# Minibinder design review: a bacterial C_GCAxxG_C_C family protein

The target is a bacterial C_GCAxxG_C_C family protein.

Target sequence: MGRRQEVCGAITGGILVIGARYGSGGDGNRTATETTYARTNTLMDRFAEQHGSVICRQLLQGCNLTIADGQRHFMENDYMNRICVPCVRSVATILDDLIRQG

Starting binder sequence: SMSFKEKVAKIIQEIMFEAYEKYSPEEVISIAARVLVILFINFGKVTKEDLKDFPDEVREVIIEIFKKYGVEVDD

Structure prediction before any mutation:
């Protein structure tokens, strides 16, 4: 799993939810650990199916948010509304479905 | 009535829209992710402690939007 501009921040948030809800706290309940990994993989797989990638740079059509030119390109193309909002909505939907499974 | 996932999605969208007026795209995404975590970890039962690390103006926007969608913030 990447950091900074490698994995979309919405997915990172979803992964943290899964870890907090299903994690064992380091003690290592094998079933809880396996469930956490399975739920994380499902989130990433479902997200990639819907959006084509889990990688921020690919989702943003090559836009690099760590530099001013990339931030300008992001705003000029309205990627917040065109890409980021749908991505966050997808994560919320996938999380809700996963949590309802137990 | 609006399901929890629909409620979360609309809350996040409105927060992102409001934050984008003053914050960079990376900051907006970070705010959205933190709110997402807060809502799902707490099952919609949010306290002021959960929101303490946001800048005051952002925290006030979050509380207003939470109230709009029926998420109360307890002391």

Nothing here is measured; all structures and outcomes are computed predictions.

## 1. F40→L + F43→M

Binder F40 nestles among target V17, A92, L95, D96 and I99, while F43 rests on target R21. With F40→L + F43→M, predicted binding worsens sharply. No reliable pose emerges, perhaps because leucine underfills this mostly hydrophobic pocket. The starting design remains the parent sequence, which only an improved mutant replaces.

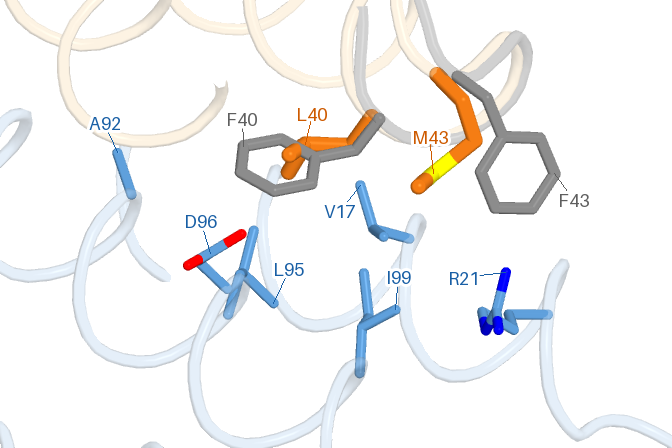
F40→L + F43→M overlaid on the earlier pose, with old side chains gray, new ones orange and target residues, including V17, R21 and L95, blue. Throughout, dashed lines are the polar contacts of just the one model drawn; the text goes by what most predictions agree on, which may be fewer bonds.

## 2. E26→Q + I29→M

Binder E26 hydrogen-bonds to target Q5 and touches L65; I29 meets target G9 and C84. Following these edits, the target is predicted to be bound more tightly. Q26 keeps only target L65, M29 reaches target C84 and V88, and binder V37 gains target L16. Flexible methionine may fit better, though removing the charge could also help. Both edits carry forward.

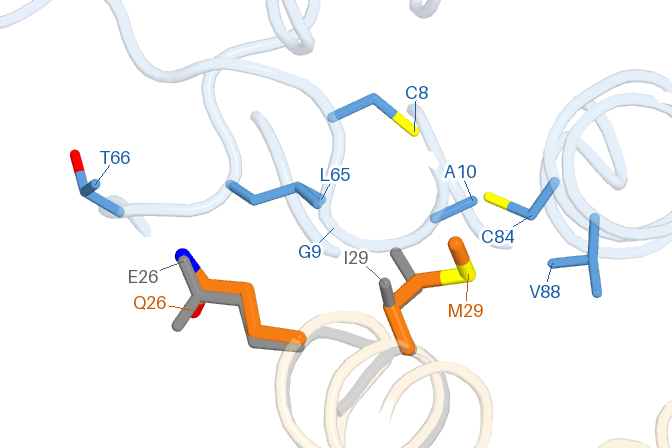
E26→Q + I29→M beside target G9, L65, C84 and V88.

## 3. P25→Y + F43→G

Binder P25 sits against target L65 and F74, and loop residue F43 against target R21. In silico, this mutant's affinity declines relative to the parent sequence. Y25 adds target C56 and C84, but G43 holds no lasting contact and binder Q26 loses target L65. Tyrosine's bulk may displace its neighbors.

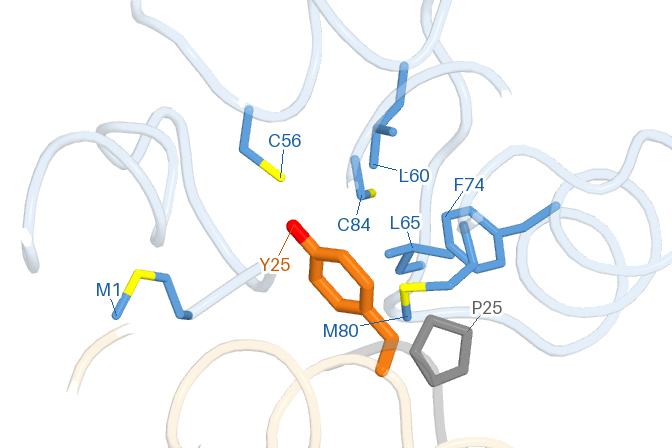
P25→Y among target C56, L65, F74 and C84.

## 4. K5→D + K10→F + Y20→F + F40→V

Binder K5 forms a salt bridge with target D97, K10 has no steady partner, Y20 touches target F74 and M80, and F40 fills its pocket. What these edits do is greatly reduce predicted binding. The pose changes, and of the new residues only V40 holds a contact, with target D96. Charge repulsion at D5 and an underfilled pocket are plausible causes.

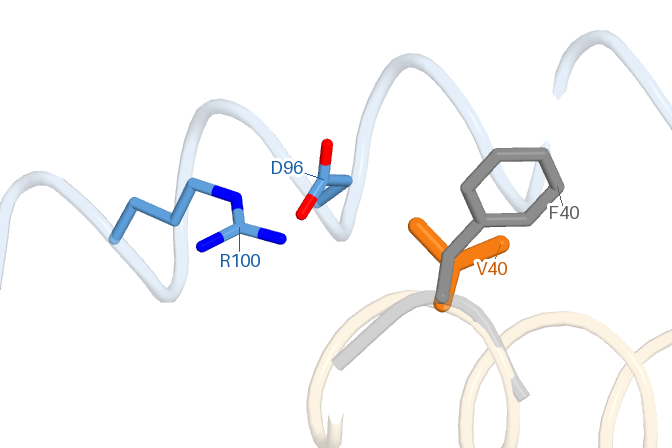
F40→V near target D96 and R100, with the old binder overlaid on the new pose.

## 5. V28→F

Binder V28, in helix 2, leans on target M80. Computed affinity following V28→F turns out far lower. The mutant has no dependable placement, suggesting that an aromatic ring is too bulky here.

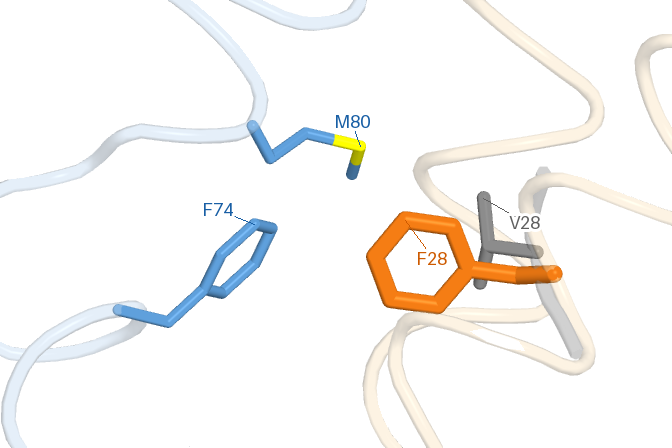
V28→F beside target F74 and M80.

## 6. F4→L + I12→D + F40→P + I41→T

Binder F4 grazes target D96, I12 meets target V88, F40 occupies its pocket and I41 touches target A20. The resulting mutant is modelled as a far looser binder than the parent sequence. Its pose is uncertain. Aspartate probably suits the nonpolar contact poorly, and proline may distort helix 2.

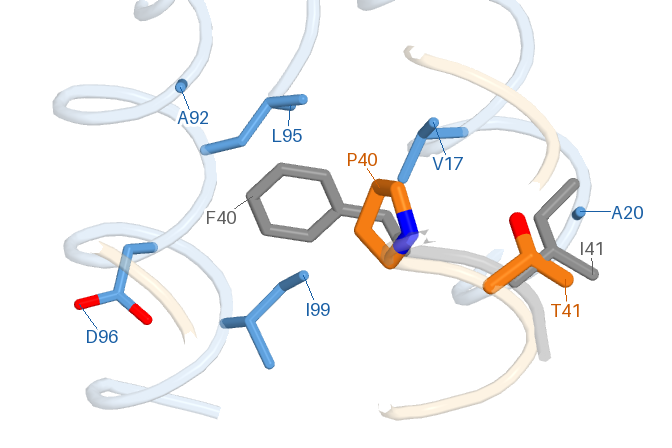
F40→P + I41→T overlaid on the earlier pose, near target V17, A20 and L95.

## 7. V8→L + M29→V

Binder V8 brushes target A92, while M29 lies against target C84 and V88. With these edits, predicted binding worsens. L8 settles onto target A92, and V29 trades target V88 for G9 and A10. Short, branched valine may be a poor substitute for methionine's reach.

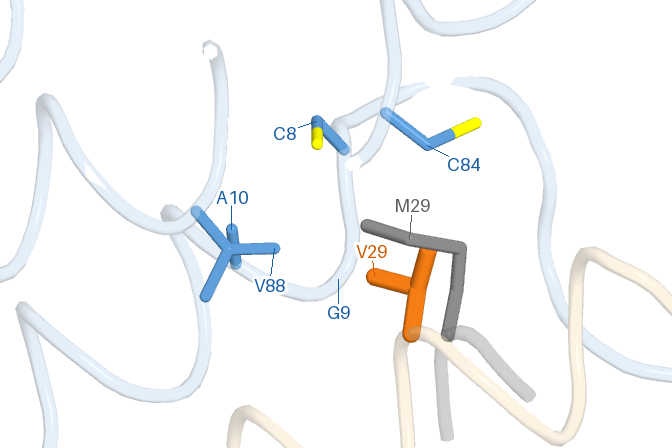
M29→V among target G9, A10, C84 and V88.

## 8. M16→G + P25→T

Binder M16 covers target C84, V85 and V88; P25 meets target L65 and F74. Following these edits, the target is expected to be bound far more weakly. No trustworthy pose results. Glycine removes a central hydrophobic side chain and may loosen helix 1, though threonine could contribute.

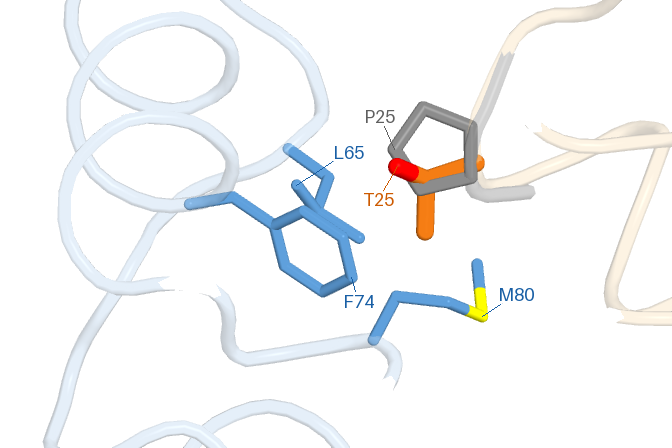
P25→T overlaid on the earlier pose, beside target L65, F74 and M80.

## 9. P25→A + M29→I

Binder P25 touches target L65 and F74, and M29 touches target C84 and V88. In silico, affinity falls steeply from that of the parent sequence. A25 keeps only target F74, while I29 exchanges target V88 for G9. Weaker packing at both positions probably adds up.

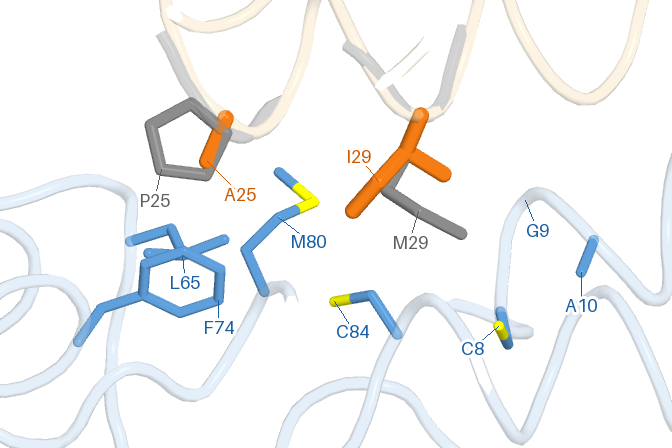
P25→A + M29→I near target G9, L65, F74 and C84.

## 10. F4→M + A9→G + A33→Y + V37→L

Binder F4 skims target D96, and A9 meets target R89. A33 lightly touches target G9 and G13, while V37 covers target G13, L16 and V17. The effect of these edits is to cut predicted binding severely. Y33 presses on target G13 and L16, and L37 loses target G13. Larger side chains may prop the binder away from this glycine-rich helix.

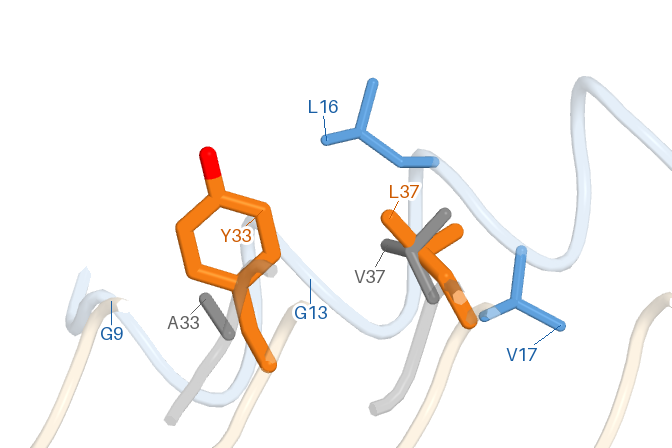
A33→Y + V37→L facing target G9, G13, L16 and V17.

## 11. Y20→F + A33→P + F40→I + I41→K

Binder Y20 contacts target F74 and M80, A33 grazes the target glycines, F40 fills its pocket and I41 meets target A20. Predicted affinity following these edits turns out much lower. No pose is convincing. A mid-helix proline, a lost pocket ring and a charge at a nonpolar contact could each be responsible.

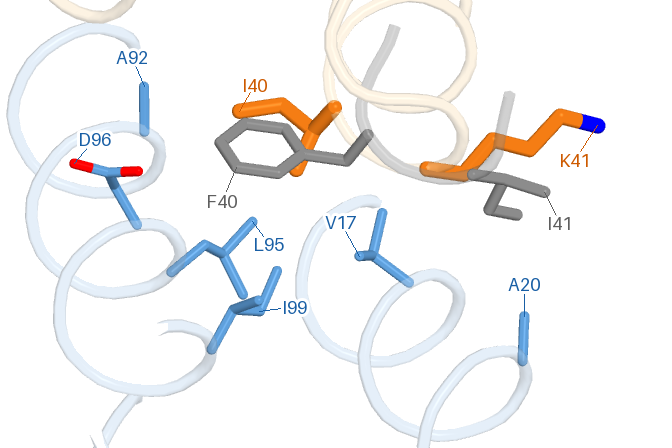
F40→I + I41→K near target V17, A20, L95 and I99.

## 12. A9→I

Binder A9, in helix 1, touches target R89. With isoleucine there, the mutant is a tighter predicted binder than the parent sequence. I9 keeps target R89 and adds A92, so the gain likely comes from burying more nonpolar surface. The edit carries forward.

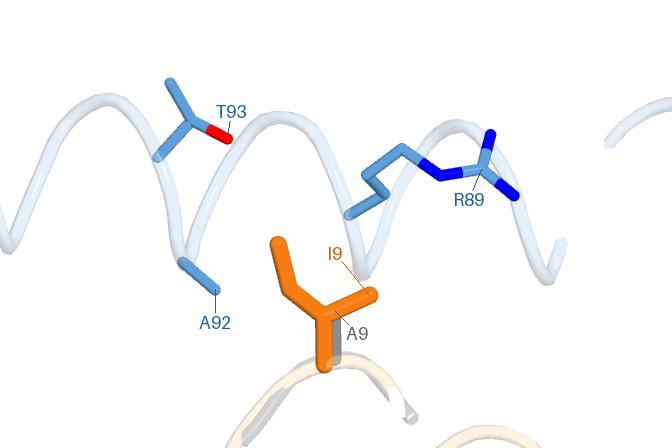
A9→I beside target R89, A92 and T93.

## 13. F17→Q

Binder F17, in helix 1, has no consistent target partner. With F17→Q, predicted binding roughly holds. Q17 finds no partner either, which probably explains the tolerance. The parent sequence keeps F17.

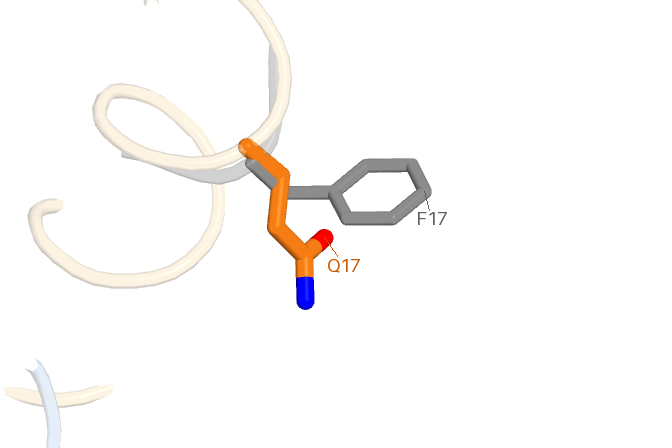
F17→Q, with no target residue near enough to draw.

## 14. V28→F + I41→L

Binder V28 rests on target M80, and I41 on target A20. Following these edits, the target is predicted to be bound far less well. F28 adds target F74 and L41 adds target V17, but binder M16 loses target V88 and binder Y20 loses target F74. As in mutant 5, the ring probably crowds the interface.

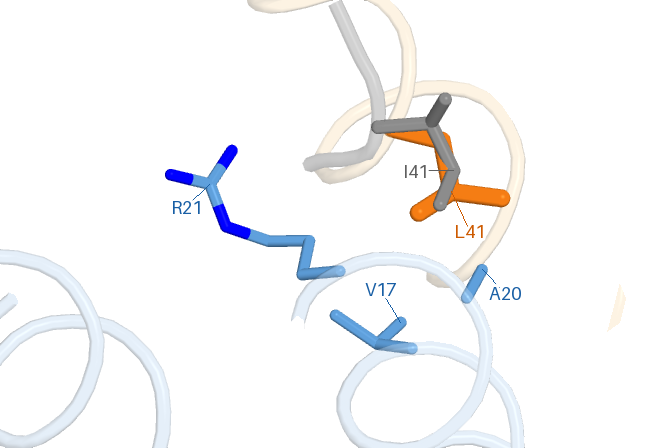
I41→L beside target V17, A20 and R21.

## 15. Y20→I + A33→G + V37→A + G44→A

Binder Y20 meets target F74 and M80, A33 and V37 face the target helix around G13, and loop residue G44 lacks a steady contact. In silico, affinity improves over the parent sequence. I20 contacts target M75 and M80, G33 skims the target helix, and A37 keeps target G13 and L16. Binder K5, M16 and I41 gain target A92, M80 and V17 respectively, though some contacts vanish, including binder M29 with target V88. Smaller side chains may permit closer seating, but no edit is tested alone. All four carry forward.

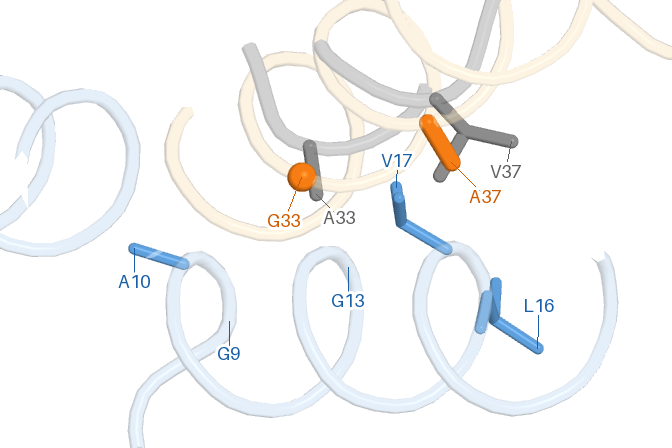
A33→G + V37→A facing target G9, A10, G13 and L16.

## 16. F43→R

Binder F43 now only brushes target R21. What F43→R does is leave predicted binding about where it was. R43 grazes target I99, and binder Q26 gains a hydrogen bond to the target L65 backbone. This loop position seems peripheral, and F43 stays.

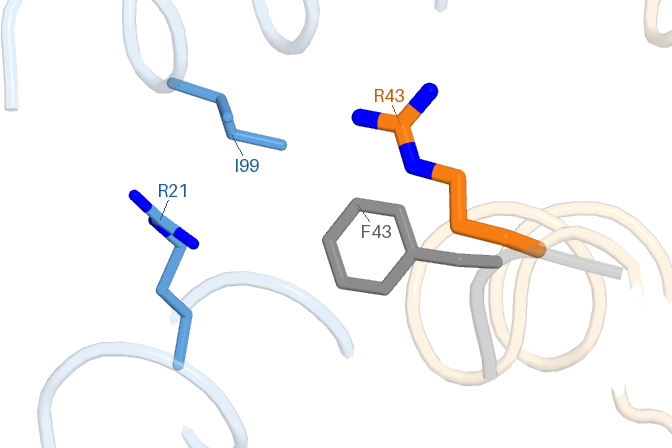
F43→R near target R21 and I99.

## 17. G33→N

Binder G33 lightly touches target G9, A10 and G13. Computed affinity following G33→N turns out far lower. N33 lies against target G9 and A10 and hydrogen-bonds to the G9 backbone, but binder A37 loses target G13. The side chain probably wedges the helices apart despite its new bond.

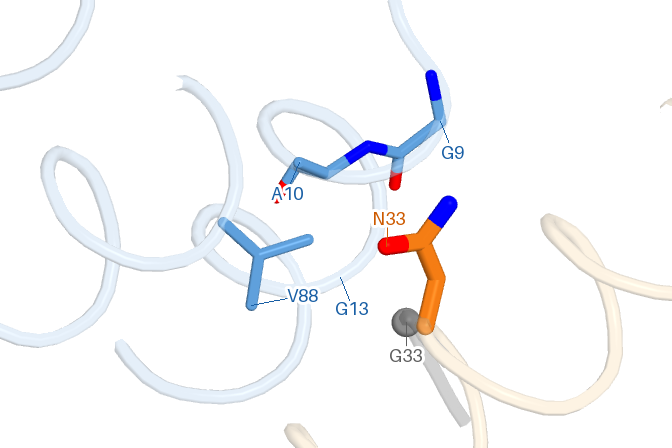
G33→N among target G9, A10, G13 and V88.

## 18. F17→Q + S30→N

Binder F17 now rests on target N81, while S30 has no stable contact. The resulting mutant is predicted to bind about as tightly as the parent sequence. Q17 skims target M80 and N81, and N30 finds no partner, suggesting that neither position contributes much. Neither edit is kept.

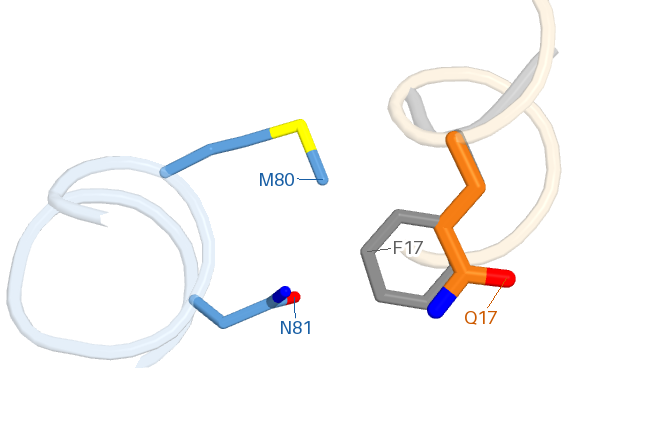
F17→Q beside target M80 and N81.

## The best design and what the target wants

Mutant 15 is the best overall, with far better predicted binding than the start. It carries A9→I + Y20→I + E26→Q + I29→M + A33→G + V37→A + G44→A.

Final binder sequence: SMSFKEKVIKIIQEIMFEAIEKYSPQEVMSIAGRVLAILFINFAKVTKEDLKDFPDEVREVIIEIFKKYGVEVDD

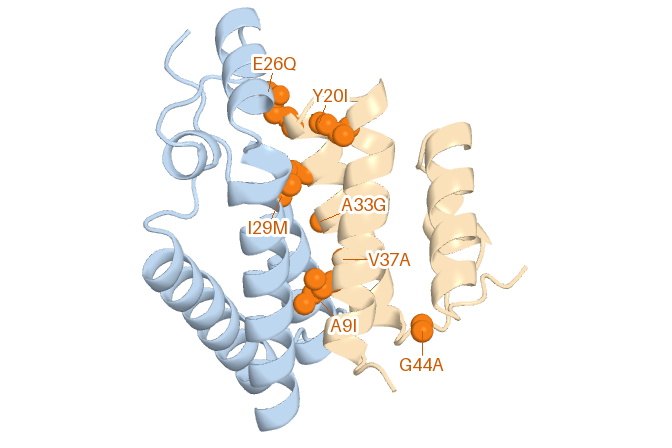
The final complex, with the target pale blue, the binder pale orange and side chains changed from the start as orange spheres.

The predictions favor a largely hydrophobic face spread over two binder helices. On helix 1, I9 covers target R89 and A92, the only gain traced to a single edit. Binder I12, M16 and I20 extend the nonpolar strip over target V88, C84, M80 and M75.

On helix 2, they favor P25 against target L65 and F74, compact V28 on target M80, and flexible M29 on target C84. Small residues at 33 and 37 suit the target's glycine-rich helix. Aromatic F40 fills the pocket of target V17, A92, L95 and I99, with binder I41 alongside. Most of these preferences are inferred from combined edits.

The predictions most clearly disfavor phenylalanine at binder position 28 and asparagine at 33, even where they add contacts. Shrinking M16 or F40, placing proline within helix 2 and putting charge on nonpolar contacts also look costly. Binder positions 17 and 43 tolerate glutamine and arginine respectively.